# Side-chain changes in a nanobody designed against a Sel1 repeat protein

The target is a Sel1 repeat family protein from Campylobacter concisus, possibly a single domain of it. Its site is mostly helical, mixing aromatic and aliphatic side chains with charged ones.

Target sequence: MKKSILFLAFAVLSLSANWDENMQNCINKSDAKACESFTKKLSSECENKDKTSCFLYADMLGRGLGVEKDMVRSYEIFKSLCENGSSEACYELATNICKETA

Starting nanobody sequence: QVQLQESGGGLVQPGGSLRLSCAASGLTFIILTMSWYRQAPGKERELVATTDSFFGNTQYADSVKGRFTISRDNAKNTVSLQMNSLKPEDTAVYYCNLFAYRRREYRFYWGQGTQVTVSS

A model of the two together, with the target as the first chain:
């Protein structure tokens, strides 16, 4: 696992944003309940065509965070985003195809 | 490299207004949140306002509700803070913050800060 985030004290954030707490706890702490909540919201917003939510949902599917791991569906979502102009989704396709673990 | 450029700070009298702006530049990334923090001398950095890029949520510190408005321009990766009815207690260095995804990593990115001084 790659440790790539410097943490600041988030006591102020946790007092002000419930949705932000689930996102932070899922992404930074891999908290299973937080991931279920966060990924469920992402899936719902992706159904509503929010491109950022679709990108993050595909990432969750690929990692199995808050949802059963599904690399095929993750790939298909990233492919669609890439074809529609997302350079970061294009990078994910190249990385995910060529690389599974270090 | 991701870079954040804050602008719009300065000296203003009580009751006045300022508009802070922060432009993000660099390689491609997916922005999850854009936020403003502030830090007065001798105090901890505190959240002032935050907005997400996907749920449509905004949130403000109680001390600025009704006076400050956060907004973003997704096309320009710019976040702004409209500060009205400024008080001496609002004096601080204001920092732009992003929480963003790039190259399979989620990271916080900070600007260098812009000074806001509210004084008679």
């Amino acid at each position: 696992m790659k440790k790539s985030i410097l943490f600041l004290a988030f006591a102020v954030l946790s007092l002000s944003a419930n949705w932000d707490e689930n996102m932070q706890n899922c992404i930074n702490k891999s908290d299973a309940k937080a991931c279920e909540s966060f990924t469920k919201k992402l899936s719902s917003e992706c159904e509503n065509k929010d491109k950022t939510s679709c990108f993050l949902y595909a990432d969750m599917l690929g990692r199995g965070l808050g949802v059963e791991k599904d690399m095929v569906r993750s790939y298909e979502i990233f492919k669609s985003l890439c074809e529609n102009g997302s350079s970061e989704a294009c990078y994910e396709l190249a990385t995910n195809i060529c690389k599974e673990t270090a | 490299q991701v870079q954040l450029q804050e602008s719009g700070g300065g000296l203003v009298q009580p009751g006045g207004s300022l508009r802070l702006s922060c432009a993000a530049s660099g390689l491609t990334f997916i922005i999850l949140t854009m936020s403003w923090y502030r830090q007065a001398p001798g105090k901890e950095r505190e959240l002032v306002a935050t907005t997400d890029s996907f749920f449509g949520n905004t949130q403000y510190a109680d001390s600025v509700k009704g006076r400050f408005t956060i907004s973003r321009d997704n096309a320009k990766n710019t976040v702004s803070l409209q500060m009205n009815s400024l008080k001496p207690e609002d004096t601080a260095v204001y920092y732009c913050n992003l929480f963003a995804y790039r190259r399979r990593e989620y990271r916080f990115y900070w600007g260098q800060g812009t000074q806001v001084t509210v004084s008679s």

All structures and binding effects described here are computed rather than measured. Residues are numbered sequentially along each chain, not by an antibody scheme.

The binder initially engages the target through all three complementarity-determining regions (CDRs). CDR1 reaches target Met23, Leu56 and Glu88, CDR2 covers target Trp19, Phe38 and Leu42, and CDR3 spans target Ile27, Asp59 and Glu92. Each variant is made from, and compared with, the best design so far, called the template.

## Variant 1

Thr33Met, Ser53Asn and Tyr101Ile alter one residue in each CDR. Thr33 rests on target Trp19, and binder Ser53 grazes target Asp50 and Thr52. Tyr101 lies against target Phe55, Asp59 and Glu88 and hydrogen-bonds to Glu92.

Incorporating these changes is predicted to reduce affinity sharply. No reliable binding pose emerges. Isoleucine lacks tyrosine's ring and hydroxyl, a plausible cause, though the other changes may contribute.

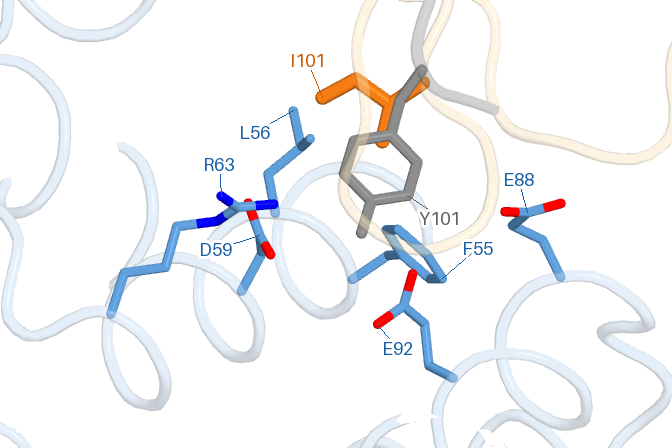
Tyr101Ile laid onto the template's pose near target Phe55, Asp59 and Glu92, with the old side chain gray, the new one orange and target residues blue. Here and below, any dashes link polar atoms that lie close in one sampled model; the description keeps to bonds found in a majority of the models.

## Variant 2

Ser53Thr accompanies Tyr106Lys and Arg107Ala in CDR3. Binder Ser53 and Arg107 make little or no contact, whereas Tyr106 covers target Ile27 and Leu56 and hydrogen-bonds to Asp59.

Carrying these changes, the binder is expected to attach far less firmly, and it cannot be placed with confidence. Lysine could in principle pair with an aspartate, but it probably cannot replace a ring on the hydrophobic surface.

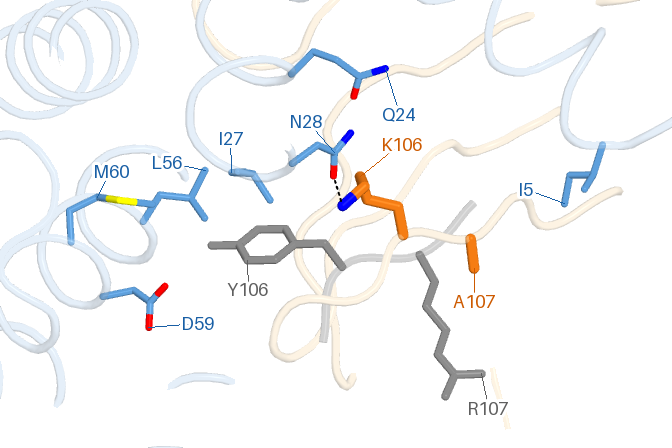
Tyr106Lys and Arg107Ala, with target Ile27, Leu56 and Asp59.

## Variant 3

Phe99Gln, Tyr101Ser and Arg102Asn all fall in CDR3. Phe99 contacts target Met23, Gln24 and Ile27, Tyr101 bridges target Phe55 and Glu92, and Arg102 brushes target Glu88.

With these changes, predicted binding weakens greatly. The complex has no dependable geometry, perhaps because two aromatic rings give way to smaller polar groups that bury less surface.

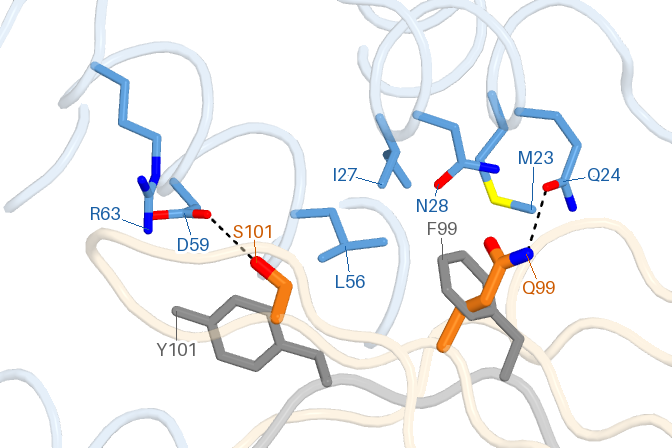
Tyr101Ser and Phe99Gln, with target Met23, Ile27 and Asp59.

## Variant 4

Thr33Ser trims a side chain touching target Trp19, while Tyr106Ile replaces the ring beside target Ile27, Leu56 and Asp59.

Incorporating the pair is predicted to reduce affinity greatly, and the pose is uncertain. Isoleucine's side chain cannot hydrogen-bond, which suggests that hydrophobicity alone is insufficient at binder position 106, although Thr33Ser may share the blame.

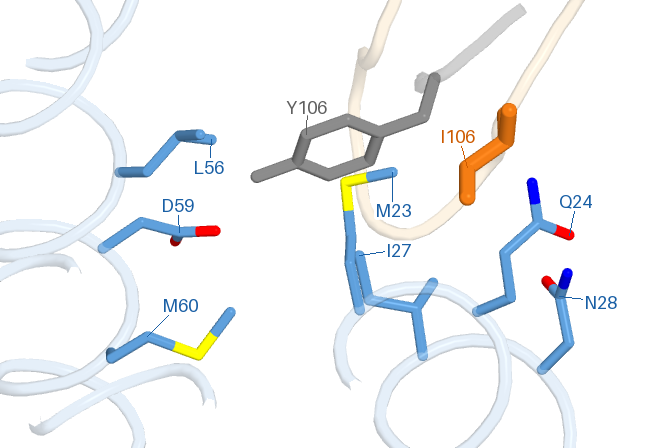
Tyr106Ile, with target Ile27, Leu56 and Asp59.

## Variant 5

Asp52Trp and Asn57Glu replace two CDR2 residues that both lean on target Trp19.

Carrying them, the binder is expected to attach much less firmly. No credible pose is available to explain this. The bulky indole may crowd the site, or the new glutamate may be repelled by target Asp20.

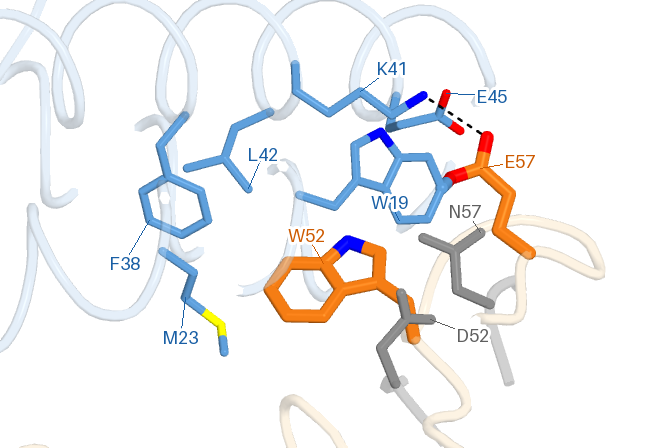
Asp52Trp and Asn57Glu, with target Trp19, Met23 and Phe38.

## Variant 6

Phe54Tyr in CDR2 joins Phe99Ile and Phe108Asn in CDR3. Phe54 sits among target Phe38, Leu42, Thr52 and Leu56. Phe99 covers target Met23, Gln24 and Ile27, and Phe108 skims target Gln24 and Asn28.

With these changes, modelled binding weakens. The binder shifts, and Tyr54 adds a hydrogen bond to target Trp19 and a backbone bond to target Ser53. Neither Ile99 nor Asn108 keeps a steady contact, so losses in CDR3 may outweigh any gain.

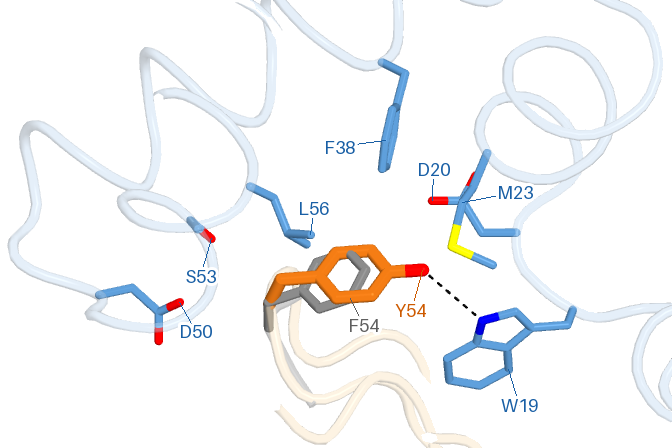
Phe54Tyr, with target Trp19, Phe38, Ser53 and Leu56.

## Variant 7

Asp52Tyr replaces the CDR2 acid on target Trp19, and Arg102Phe replaces the CDR3 arginine that grazes target Glu88.

Incorporating both is predicted to boost affinity, and this variant becomes the template. Tyr52 lies against target Asp20 and hydrogen-bonds to its backbone, while Phe102 remains peripheral. Thr33 loses target Trp19, and binder Phe55 loses target Phe38. The gain could reflect the new bond or the removal of a negative charge near target Asp20.

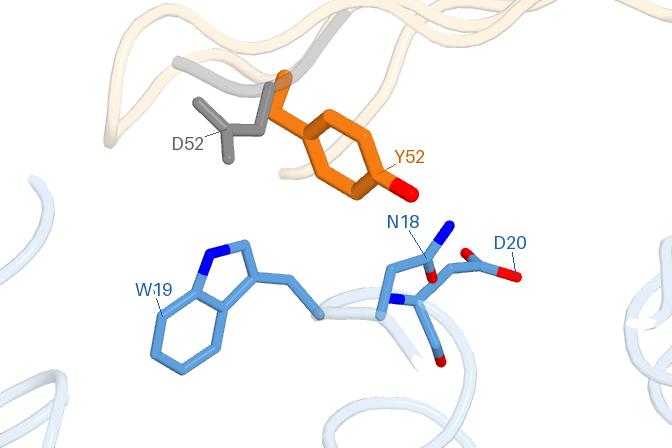
Asp52Tyr, with target Asn18, Trp19 and Asp20.

## Variant 8

Asn97Arg and Phe99Met alter CDR3. Asn97 has no stable target contact, while Phe99 rests on target Met23, Gln24 and Ile27.

Carrying the pair, the binder is expected to attach far less firmly. Met99 keeps target Met23 and Gln24 but loses Ile27, and Arg97 only brushes target Asp20 and Gln24. Flexible methionine may cover this patch less well than a ring, and the long arginine may be hard to accommodate.

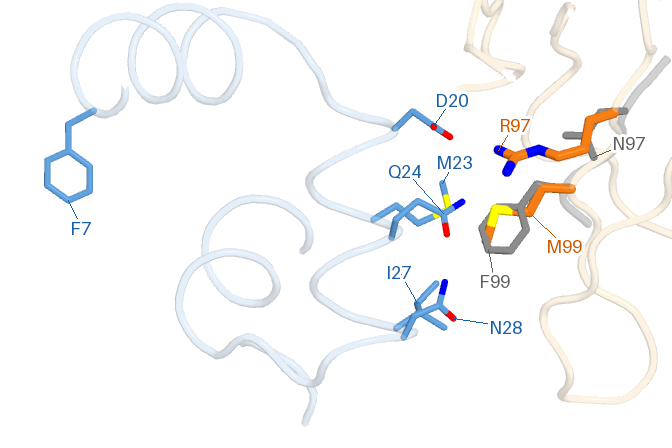
Phe99Met and Asn97Arg, with target Asp20, Met23, Gln24 and Ile27.

## Variant 9

Tyr52Ser removes the ring and hydroxyl engaging target Asp20, and Phe102Arg restores the original residue beside target Glu88.

With these changes, predicted binding holds roughly steady, and the template is retained. Ser52 touches target Trp19, Arg102 stays marginal, and Phe54 loses target Leu42. This variant differs from the starting design only at position 52, so losing the aspartate probably matters more than gaining tyrosine's hydrogen bond.

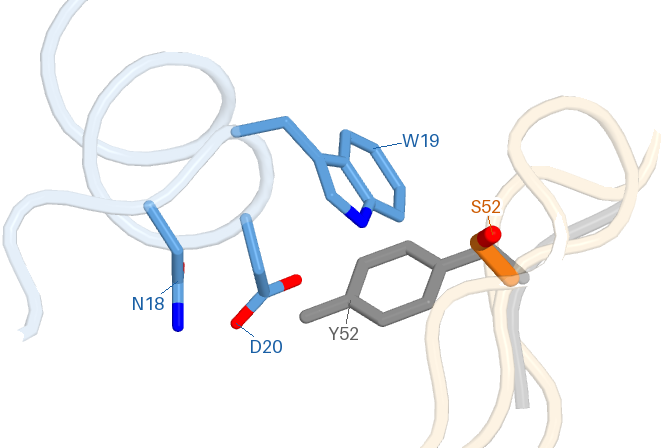
Tyr52Ser, with target Asn18, Trp19 and Asp20.

## Variant 10

Ile30Val shortens a CDR1 residue on target Phe55 and Glu88. Phe54Tyr adds a hydroxyl to the ring surrounded by target Met23, Phe38, Leu42, Thr52 and Leu56.

Incorporating the pair is predicted to boost affinity, and both changes are carried forward. Val30 keeps the same partners. Tyr54 retains most of the hydrophobic contacts, hydrogen-bonds to target Asp20 and forms a backbone bond to target Ser53. These bonds may explain the gain, though the changes are not separated. Variant 6 has the same tyrosine on an earlier template but lacks Phe99, which may account for its different outcome.

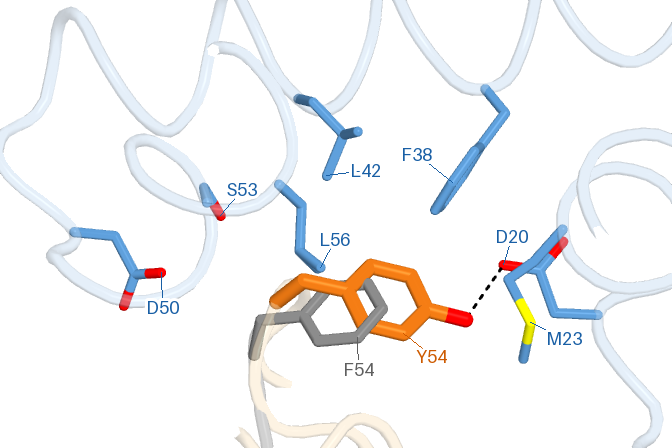
Phe54Tyr, with target Asp20, Met23, Phe38 and Ser53.

## Variant 11

Thr50Asp changes a CDR2 contact with target Trp19. Tyr106Trp enlarges the ring that covers target Ile27 and Leu56 and bonds to Asp59.

Carrying both, the binder is expected to attach much less firmly. In a shifted pose, Trp106 retains only target Leu56, while Asp50 still meets target Trp19. The indole apparently cannot reproduce tyrosine's fit, and burying a charge against tryptophan may add a cost.

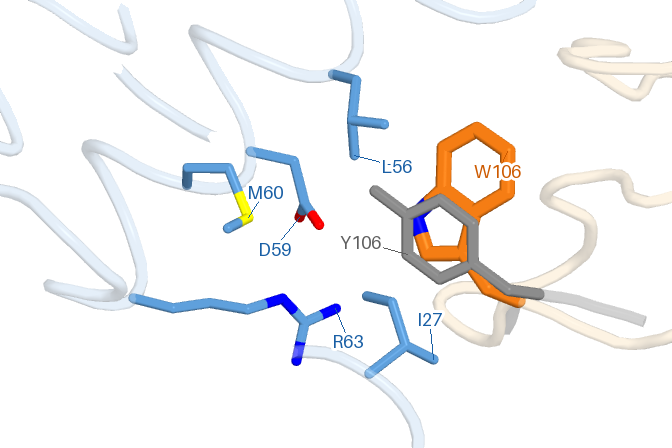
Tyr106Trp, with target Ile27, Leu56 and Asp59.

## Variant 12

Thr28Leu and Val30Tyr enlarge two CDR1 residues. Thr28 touches target Ser87, and Val30 touches target Phe55 and Glu88.

With the pair, computed binding weakens greatly. Leu28 merely grazes target Glu88, yet Tyr30 keeps valine's partners and adds target Thr52 and a hydrogen bond to Ser86. The contacts do not explain so large a loss.

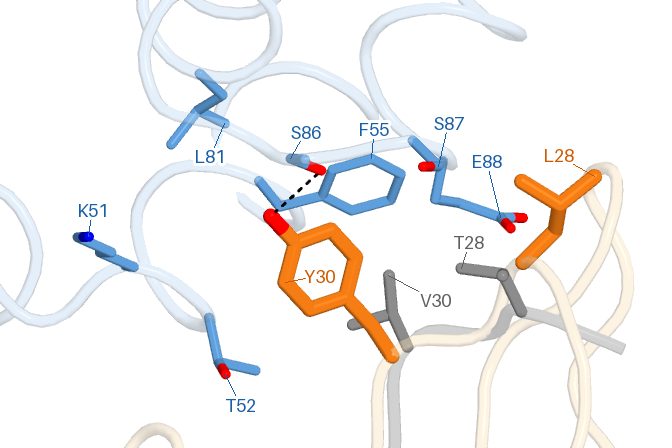
Val30Tyr and Thr28Leu, with target Phe55, Ser86, Ser87 and Glu88.

## Variant 13

Thr28Ile changes the contact with target Ser87, and Arg104Tyr removes a CDR3 charge. Arg104 forms a salt bridge with target Glu92 and a backbone hydrogen bond to the similarly charged target Arg63.

Incorporating both is predicted to reduce affinity. Ile28 adds target Glu88 and Tyr91, and Tyr104 lies on target Arg63, keeping the backbone bond without the salt bridge. Binder Tyr101 and Arg103 both lose contact with target Glu88, so disturbance of neighbouring residues may be responsible.

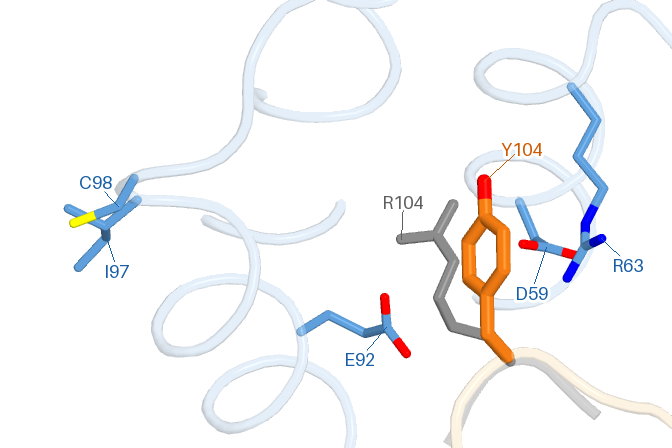
Arg104Tyr, with target Asp59, Arg63 and Glu92.

## Variant 14

Thr50Ala and Phe108Leu shrink side chains that rest on target Trp19 and Ser16, respectively.

Carrying them, the binder is expected to attach less firmly. Neither replacement holds a steady contact, suggesting that they are too short to reach, although either loss could dominate.

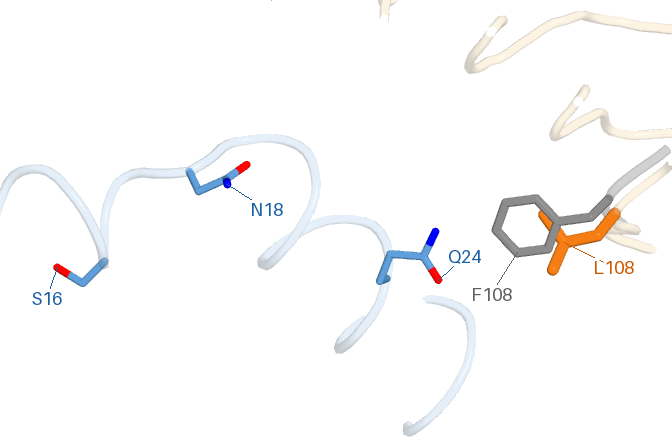
Phe108Leu, with target Ser16, Asn18 and Gln24.

## Variant 15

Thr50Ser, Tyr54Trp and Arg104Thr are combined. Thr50 touches target Trp19, Tyr54 fills the pocket around target Phe38 while bonding to Asp20, and Arg104 engages target Arg63 and Glu92.

With these changes, predicted binding weakens sharply. The binder moves, Ser50 disengages, and Trp54 keeps only target Met23. Thr104 preserves the backbone bond and touches target Lys99. Tryptophan is probably too large for the pocket, though its effect is not isolated.

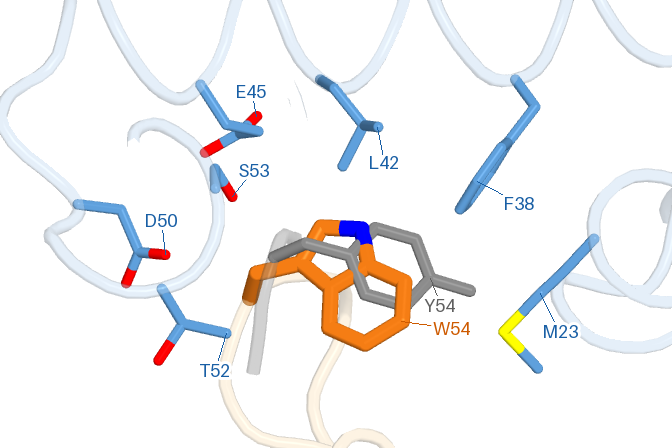
Tyr54Trp, with target Met23, Phe38 and Leu42.

## Variant 16

Ser53Gly and Arg103Gly remove two side chains. Binder Ser53 now rests on target Thr52, while Arg103 lies along target Tyr91 and bonds through its backbone to target Glu88.

Incorporating the glycines is predicted to reduce affinity greatly. The pose changes, Gly53 makes only glancing contacts, and Gly103 has no stable partner. Since even the backbone bond disappears, added loop flexibility may compound the lost packing.

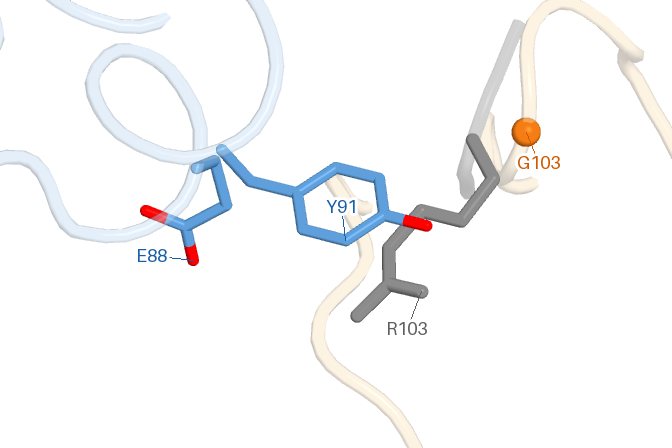
Arg103Gly, with target Glu88 and Tyr91.

## Variant 17

The binder receives Val30Phe, Phe55Val and Tyr101Phe. Val30 and Tyr101 both touch target Phe55 and Glu88, and Tyr101 also hydrogen-bonds to target Glu92. The binder's own Phe55, in CDR2, rests on target Lys41.

Carrying these changes, the binder is expected to attach far less firmly, with no trustworthy pose. The missing hydroxyl at position 101, extra bulk at 30 and reduced surface at 55 are all possible causes.

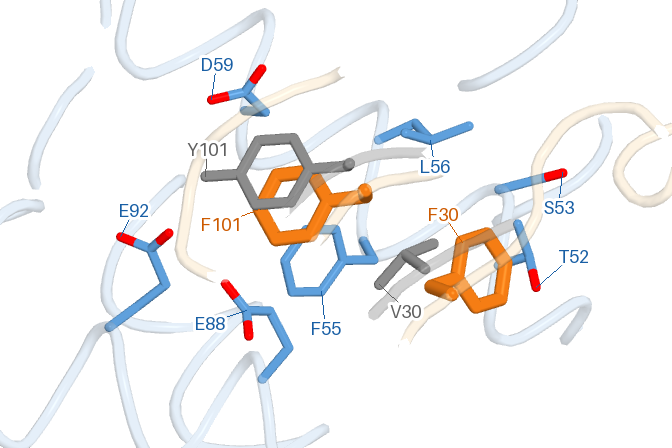
Tyr101Phe and Val30Phe laid onto the template's pose, with target Phe55, Glu88 and Glu92.

## Variant 18

Ser53Phe, Arg104Gly and Phe108Asp are combined. Binder Ser53 touches target Thr52, Arg104 pairs with target Glu92 while lying close to target Arg63, and Phe108 touches target Ser16.

With these changes, predicted binding improves, and the variant becomes the template. Gly104 keeps the backbone bond to target Arg63, Phe53 only skims the target, and Asp108 has no steady contact. Binder Phe55 regains target Glu45, while Thr28 loses target Ser87. Relief of repulsion between the arginines may offset the lost salt bridge. Tyrosine and threonine also remove that charge in variants that fare worse, however, so glycine's backbone freedom or the accompanying changes may matter.

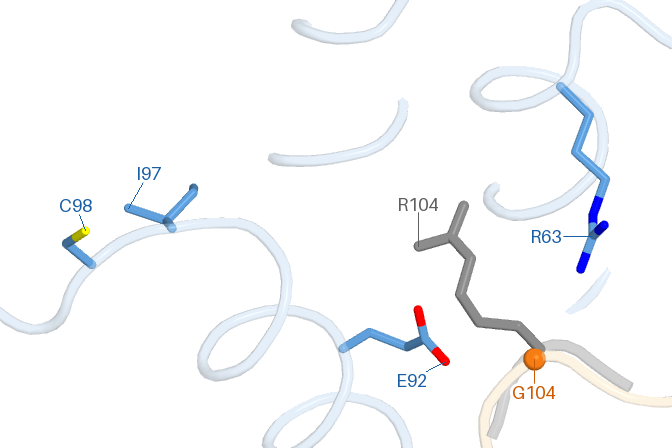
Arg104Gly, with target Arg63 and Glu92.

## Variant 19

Tyr54Arg and Phe99Gly replace two rings. Tyr54 contacts target Met23, Phe38, Lys41, Leu42 and Leu56 and bonds to target Asp20 and Ser53. Phe99 covers target Met23 and Ile27.

Incorporating the pair is predicted to reduce affinity sharply, leaving the pose unresolved. A charge in a largely hydrophobic pocket and an uncovered patch beside it are both likely to be costly.

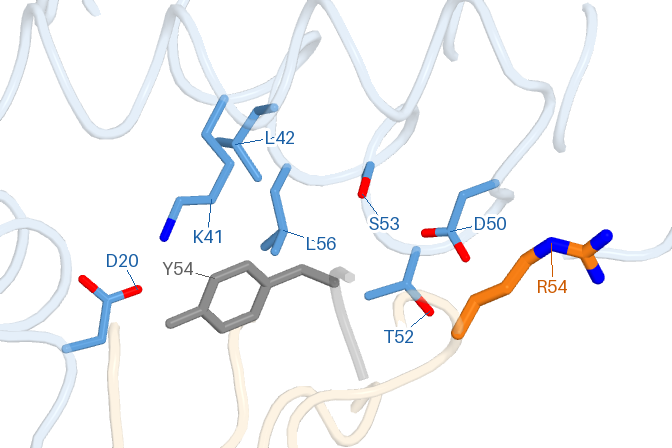
Tyr54Arg laid onto the template's pose, with target Asp20, Lys41, Leu42 and Leu56.

## The final design and the target's preferences

Variant 18 is the best design overall, with a confidently modelled interface and far better predicted binding than the starting nanobody. It carries Ile30Val, Asp52Tyr, Ser53Phe, Phe54Tyr, Arg102Phe, Arg104Gly and Phe108Asp.

Final sequence: QVQLQESGGGLVQPGGSLRLSCAASGLTFVILTMSWYRQAPGKERELVATTYFYFGNTQYADSVKGRFTISRDNAKNTVSLQMNSLKPEDTAVYYCNLFAYFRGEYRDYWGQGTQVTVSS

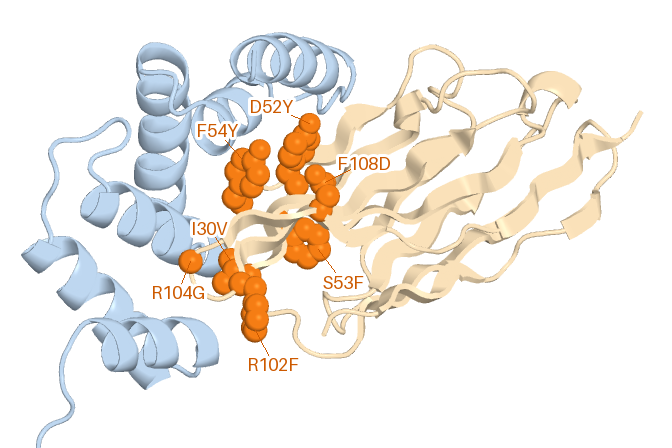
The final complex, with the target pale blue, the binder pale orange and side chains that differ from the start as orange spheres.

The predictions favor an interface carried by four aromatic binder residues, although combined changes make individual assignments tentative. Tyr54 fills the pocket of target Met23, Phe38, Leu42 and Leu56 while bonding to Asp20. Tyr101 links target Phe55 and Glu92, and Tyr106 links target Ile27 and Leu56 with Asp59. Each tyrosine thus pairs hydrophobic packing with a hydrogen bond to an acidic residue. Phe99 completes the set over target Met23 and Ile27.

Around this core, the predictions favor a compact aliphatic residue at binder position 30, threonine at 50 against target Trp19, and neutral tyrosine or serine at 52. They also favor keeping binder Phe55 against target Lys41 and Glu45, and Arg103 along target Tyr91. Glycine suffices at 104, where the backbone makes the contact. The changes to avoid are acids at binder positions 50, 52 and 57, aromatic bulk at 30, tryptophan at 52, 54 or 106, glycine at 103, and the loss of any of the four core rings.